# Refining a minibinder against pyridoxamine 5'-phosphate oxidase

The surface covered by this binder centered on a target helix bearing histidines, an arginine and a leucine, followed by a charged loop. It belonged to pyridoxamine 5'-phosphate oxidase from Cyclobacteriaceae, and the binder was a helical protein of 63 residues. All structures and binding outcomes here were computed, and none was tested experimentally.

Target sequence: MLFNENESLSEIWQAVVHELHRGALDPKHPFRFANLGTIGKYGPEVRTVVIRSIGKNFEFHCFTDYRSEKVADLTASPIGTLHFYHSQKRVQIRIKAEVEIHHQDAVAKHFWKKVPNEAQNAYTSTLAPGTPISDPESGFDWAEKTDDQFFTVLKFIPQSIEALQLNGLRHLRILFSKKESWEGQWLVP

Starting binder sequence: MTYSEEDIEELEELIERLVEEYGLGEEEVRYLERLEKELMAEGRSVEEIMSMLEQFAKYFSEV

Co-folded model of the target and the binder:
């Protein structure tokens, strides 16, 4: 378990923040991966994203391709939900965030320098993500020279964080909100 | 996974070195010690634990 009902809300906040930082720094931690919910043209959309860093102002960074459907969704409606689950601790974290799209700007260029050369190919495909192909091998046509023309950084600015932990028959639910200075509020689970 | 006394001593020495190197305060030290215990409970290798402690210490120094 990540926390228990005998801890103060401040202590629980620190535990949640620590666990989220584990995901950003440790590729083996379950919070490395989040499900990102967006408002799509024809309804809600969701996919897995990788948490790459958490910045000094508690902003979350993910990398993507500018041509992806998630970027189109966020361009039209710049709000998203990051959903995390830790199966061993049996805790769900949901972050509702405002999202900034950084492409070919200082933020994107800063992070591009940190992507290992061998990983940069993921953002240089000649075909956009989601393009129909006849077989899987057709999807690995990468540009001869890697560049950052499609590399995009999604910057999530959390507005609220909800924790739901399964505690046998007694579940615990807490809401932390930015407008309340991250003070916690117990909720009915 | 079982850690020898030598392993534990090496990890504690690393934390002391990181505290001095990055000028970490008491709160940051508590985070490093918590991280160490968590990674040990998860069965991570000494090398992985040392790498994560260094990355975490550097992160704190940049805030």
């Amino acid at each position: 378990m990540l926390f228990n009902e005998n801890e103060s809300l401040s202590e629980i906040w620190q535990a949640v923040v620590h666990e989220l930082h584990r995901g950003a720094l440790d590729p083996k931690h379950p919070f490395r991966f989040a499900n990102l919910g967006t408002i799509g043209k024809y309804g809600p959309e969701v996919r897995t994203v990788v948490i790459r860093s958490i910045g000094k102002n508690f902003e979350f960074h993910c990398f993507t391709d500018y041509r992806s459907e998630k970027v189109a969704d966020l361009t039209a409606s710049p709000i998203g939900t990051l959903h995390f689950y830790h199966s061993q601790k049996r805790v769900q974290i949901r972050i509702k965030a405002e999202v900034e799209i950084h492409h070919q700007d200082a933020v994107a260029k800063h992070f591009w320098k940190k992507v290992p050369n061998e990983a940069q190919n993921a953002y240089t495909s000649t075909l956009a993500p989601g393009t129909p192909i006849s077989d899987p091998e057709s999807g690995f046509d990468w540009a001869e020279k890697t560049d950052d023309q499609f590399f995009t950084v999604l910057k999530f600015i959390p507005q609220s964080i909800e924790a739901l932990q399964l505690n046998g028959l007694r579940h615990l639910r807490i809401l932390f909100s930015k407008k309340e200075s991250w003070e916690g509020q117990w909720l009915v689970p | 996974m079982t850690y020898s006394e030598e392993d534990i001593e090496e990890l504690e020495e690393l934390i002391e070195r990181l505290v001095e190197e990055y000028g970490l305060g008491e709160e940051e030290v508590r985070y490093l010690e918590r991280l160490e215990k968590e990674l040990m409970a998860e069965g991570r290798s000494v090398e992985e634990i040392m790498s994560m402690l260094e990355q975490f210490a550097k992160y704190f120094s940049e805030v």

On the binder's second helix, Y31, R34 and E38 met target H18, while L35 lay against target R22 and both E38 and E42 formed salt bridges with that arginine. Binder R44 and E48 paired with target D26 and K28, respectively. From the third helix, M52, F56 and Y59 together covered target H21, L25 and D26.

Each variant was made from and compared with the working design, the best one up to that point.

## Variant 1: E48K, M52S and E62P

The combination of E48K, M52S and E62P was predicted to weaken binding. The variant could not be placed reliably on the target, leaving its contacts unknown. E48K reversed the charge that had paired with target K28, and M52S shortened a side chain that had covered target L25 and D26. E62P put a helix-breaking proline at a site that only grazed target K56. Any of these could have contributed, and none was kept.

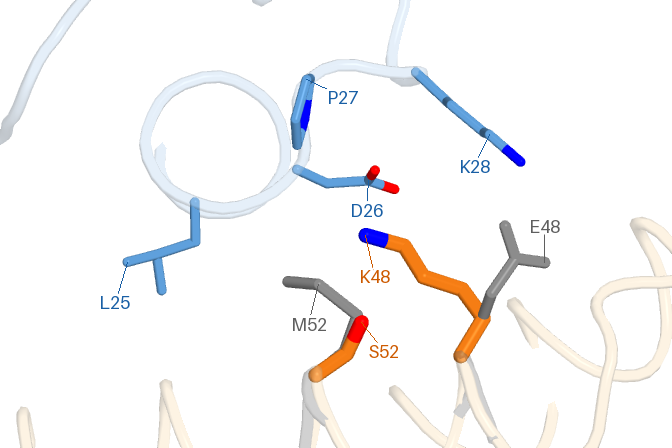
M52S and E48K are overlaid on the earlier design's pose, with old side chains in gray, new ones in orange, and target L25, D26, P27 and K28 in blue. In every panel, a dashed line is a polar contact in that particular model; some don't hold up in repeat predictions, and the text doesn't count them.

## Variant 2: M52E

M52E was disfavored by the calculation and set aside. No dependable binding pose emerged. Methionine had rested against target L25 and D26, where a carboxylate would probably suit neither the nonpolar leucine nor the negative aspartate.

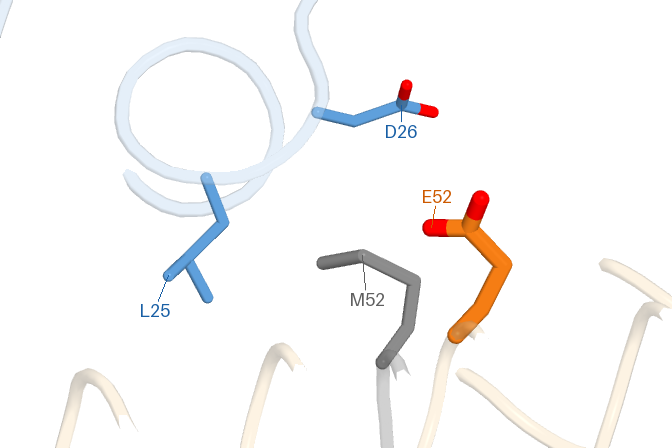
M52E is shown beside target L25 and D26.

## Variant 3: Y59T

With Y59T, the modelled interaction stayed about as strong. Tyrosine had packed against target H21 and hydrogen-bonded to it, whereas threonine only brushed target H21 and L25. Binder R34 also lost its packing on target A15 and H18, and binder E38 its hydrogen bond to H18. The contacts did not explain why these losses were tolerated. The working design retained Y59.

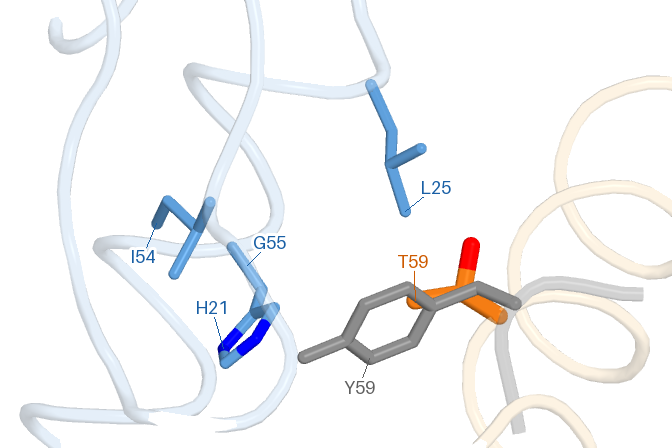
Y59T appears with target H21, L25, I54 and G55.

## Variant 4: Y31L

Y31L left predicted binding essentially unchanged and was not adopted. Leucine scarcely reached target H18, against which the tyrosine had rested, and binder R34 lost contact with target A15. A smaller hydrophobic side chain was apparently adequate here.

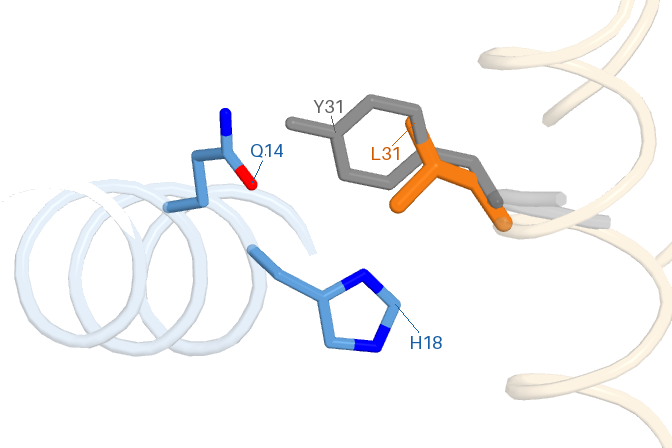
Y31L is shown near target Q14 and H18.

## Variant 5: Q55K

The calculation favored Q55K, which entered the working design. On the third helix, glutamine had grazed target L25, and lysine made similarly faint contact with target L25 and P27, while binder R34 lost its packing on target A15. These contacts offered no clear explanation. Adding a positive charge to a very acidic binder may have helped.

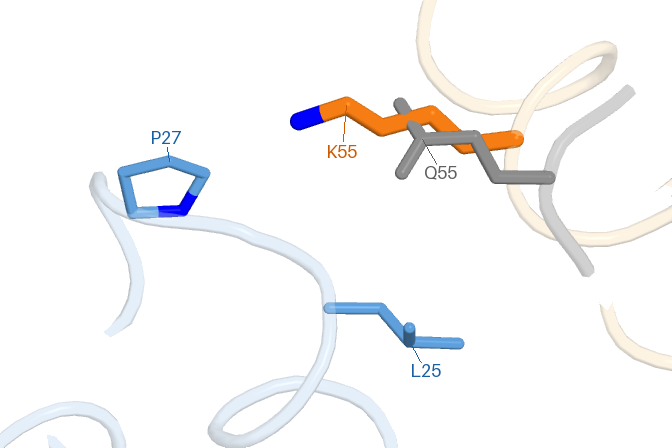
Q55K is drawn with target L25 and P27.

## Variant 6: E42Q

The E42Q variant was expected to be a much weaker binder and was discarded. Glutamate on the second helix had formed a salt bridge with target R22, and after the mutation no reliable pose was found. Glutamine has nearly the same size but no charge, which suggested that the charge itself mattered.

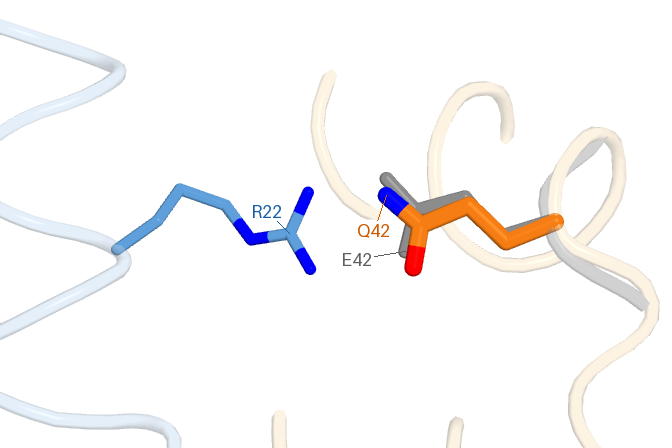
E42Q is superimposed on the earlier design's pose beside target R22.

## Variant 7: L39W, E48V and K55M

Under L39W, E48V and K55M, the modelled interface deteriorated sharply. The binder's placement became uncertain. Tryptophan added bulk where leucine had just reached target R22 and D26, valine could not form the salt bridge to target K28, and methionine replaced the lysine near target L25 and P27. Their effects could not be separated, and all were dropped.

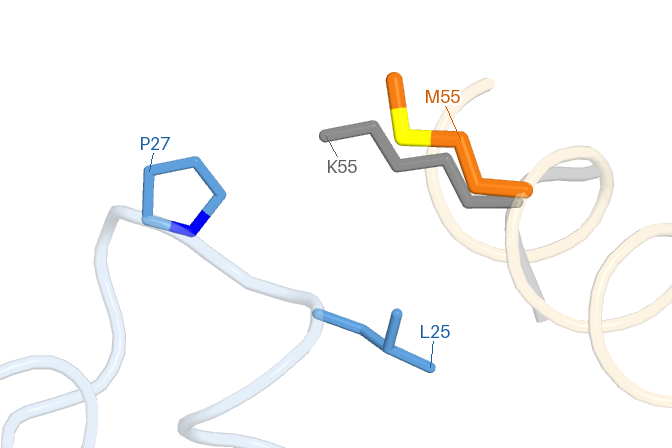
K55M is laid onto the earlier design's pose near target L25 and P27.

## Variant 8: M52F

M52F made the modelled interaction weaker, so methionine stayed. The prediction gave no trustworthy pose. Hydrophobicity alone seemed insufficient beside target L25 and D26, where a slender, flexible methionine may have fitted better than either a rigid ring or a charged glutamate.

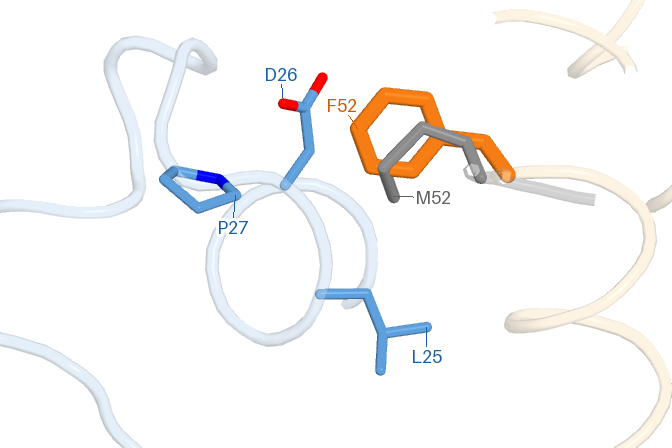
M52F appears beside target L25, D26 and P27.

## Variant 9: Y31F

Y31F was predicted to strengthen binding and was carried forward. In the working design, tyrosine had both packed against target H18 and hydrogen-bonded to it. Phenylalanine gave up that bond but contacted target H21 as well as H18. Binder R34 regained target A15, and binder K55 settled against target L25 as binder M52 lost that contact. Together with the tolerance for leucine, this suggested that nonpolar packing mattered more here than the hydroxyl.

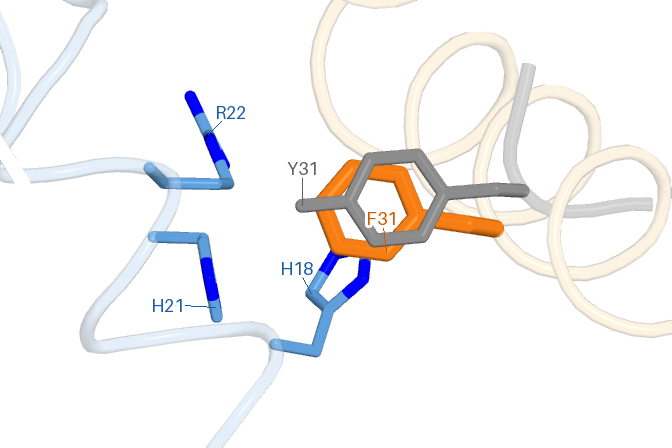
Y31F is shown with target H18, H21 and R22.

## Variant 10: F60Y

The modelled interface deteriorated with F60Y, and the mutation was not kept. Neither ring touched the target consistently, yet binder F56 lost its packing against target H21 and binder Y59 lost its hydrogen bond to the same histidine. The added hydroxyl may have acted indirectly, by shifting the third helix.

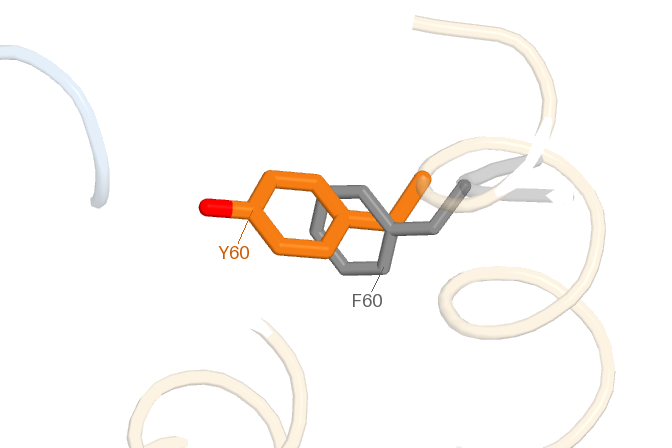
F60Y is shown with no target residue near enough to be drawn.

## Variant 11: L35Y, E42R and Y59V

Together, L35Y, E42R and Y59V were strongly disfavored by the calculation, and the working design stood. No binding pose could be assigned with confidence. L35Y enlarged a side chain lying against target R22, and E42R turned an attraction to that arginine into a likely repulsion. Y59V removed a tyrosine that contacted target H21, L25 and the I54 backbone. The E42Q result made the charge reversal a plausible cause, though it was not isolated.

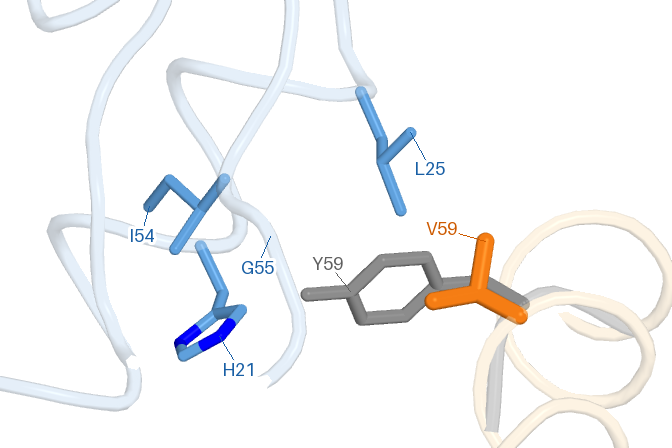
Y59V is overlaid on the earlier design's pose with target H21, L25, I54 and G55.

## Variant 12: F56I

F56I was expected to give a weaker binder and was left behind. Phenylalanine had spanned target H21, R22 and L25, while isoleucine reached only L25. Binder F31 gained contact with that leucine, but binder K55 lost its packing and backbone hydrogen bond there, and binder R34 lost target A15. A β-branched side chain may have suited this helical site less well than a flat ring.

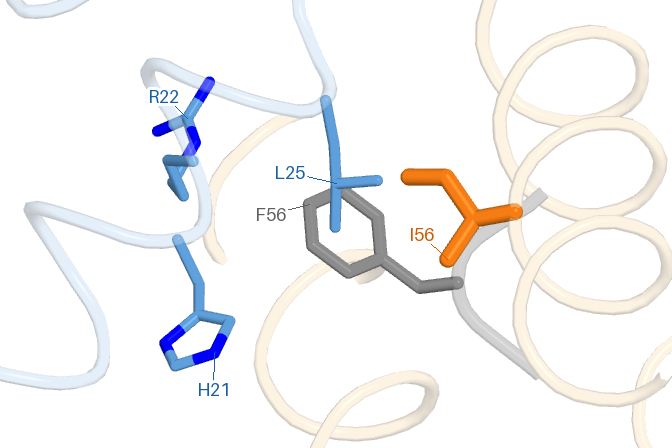
F56I is drawn beside target H21, R22 and L25.

## Variant 13: L11F, E38D and F56H

With L11F, E38D and F56H, the modelled interface improved, and all three joined the working design. Position 11, on the first helix, had no lasting target contact before or after. Binder D38 no longer packed against target H18 but kept the hydrogen bond to it and the salt bridge to target R22, still near the like-charged target E19. Binder E42 was no longer close to target D26, possibly easing repulsion.

Binder H56 contacted only target L25, as isoleucine had, so that narrower contact alone was unlikely to explain the F56I result. No single mutation could be credited with the gain.

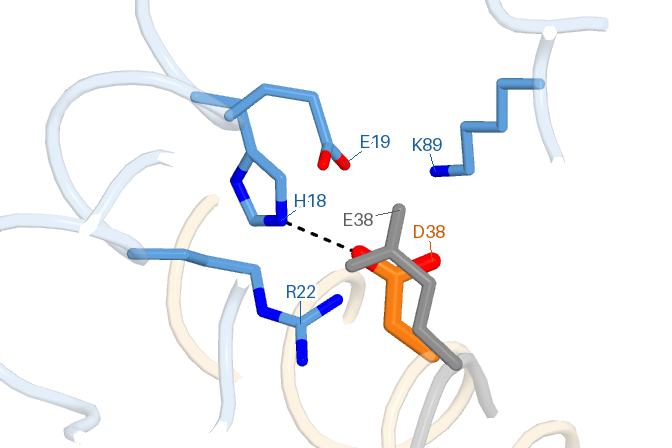
E38D appears with target H18, E19, R22 and K89.

## Variant 14: F31L, R34M and E42L

Combining F31L, R34M and E42L was predicted to weaken binding greatly, and none was retained. The variant had no reliable placement. It lacked the ring that met target H18 and H21, the arginine that lay against target A15 and H18, and a carboxylate paired with target R22. Earlier results cast more suspicion on E42L than on leucine at position 31, but R34M was never tested alone.

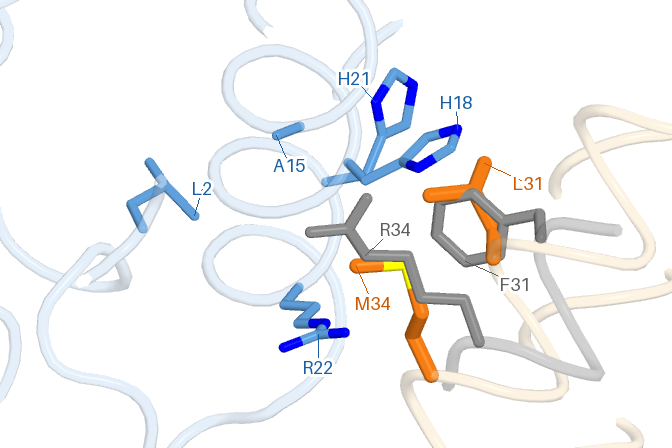
R34M and F31L are shown with target L2, A15, H18, H21 and R22.

## Variant 15: Y59H

After Y59H, the modelled interaction got stronger, and histidine was adopted. It preserved tyrosine's packing against target L25 and a hydrogen bond to the target I54 backbone, while giving up the contacts with target H21 and the packing against I54. The smaller ring may have made the backbone bond more comfortably, although the contacts alone did not account for the gain.

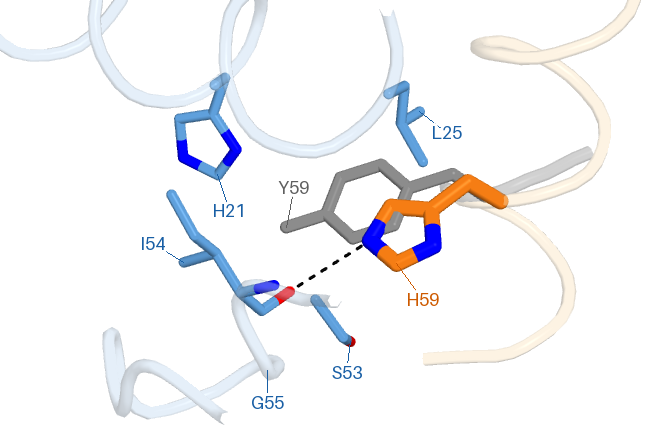
Y59H is drawn with target H21, L25, S53, I54 and G55.

## Variant 16: F31Q

The calculation heavily disfavored F31Q, so phenylalanine remained. Its ring had covered target H18 and H21, whereas glutamine only skimmed target Q14 and H18. Binder L35 picked up contact with H18, but binder D38 lost its salt bridge to target R22 and binder H59 its bond to the target I54 backbone. A hydrophobic residue at position 31 probably helped seat both helices.

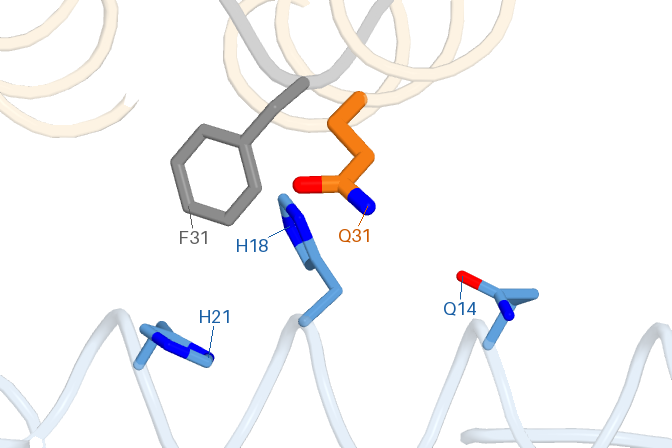
F31Q appears beside target Q14, H18 and H21.

## The resulting design and the target's preferences

Variant 15 was the best design overall, carrying L11F, Y31F, E38D, Q55K, F56H and Y59H. Its interface was modelled with confidence, and it was expected to be a far stronger binder than the starting design.

Final binder sequence: MTYSEEDIEEFEELIERLVEEYGLGEEEVRFLERLEKDLMAEGRSVEEIMSMLEKHAKHFSEV

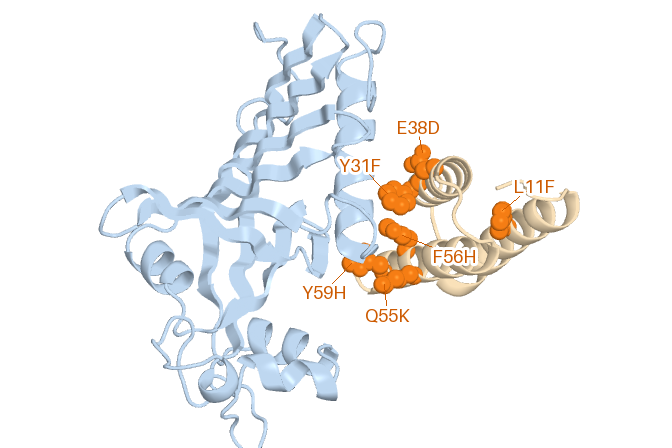
The final complex is shown with the target in pale blue, the binder in pale orange, and side chains that differ from the start as orange spheres.

The predictions favored acidic side chains at binder positions 38 and 42 around target R22, with the clearest evidence for E42. They also favored a hydrophobic residue at position 31, preferably phenylalanine, against target H18 and H21. Binder R34 and L35 added packing, while binder R44 and E48 complemented target D26 and K28, although none of these four was tested alone.

Around target L25, the calculations preferred methionine at binder position 52, lysine at 55 and histidine at 59, the last reaching the target I54 backbone. A flat ring appeared to suit position 56. The changes they argued against were removing the negative charge at 42 and introducing glutamine at 31, glutamate or phenylalanine at 52, isoleucine at 56, or tyrosine at 60.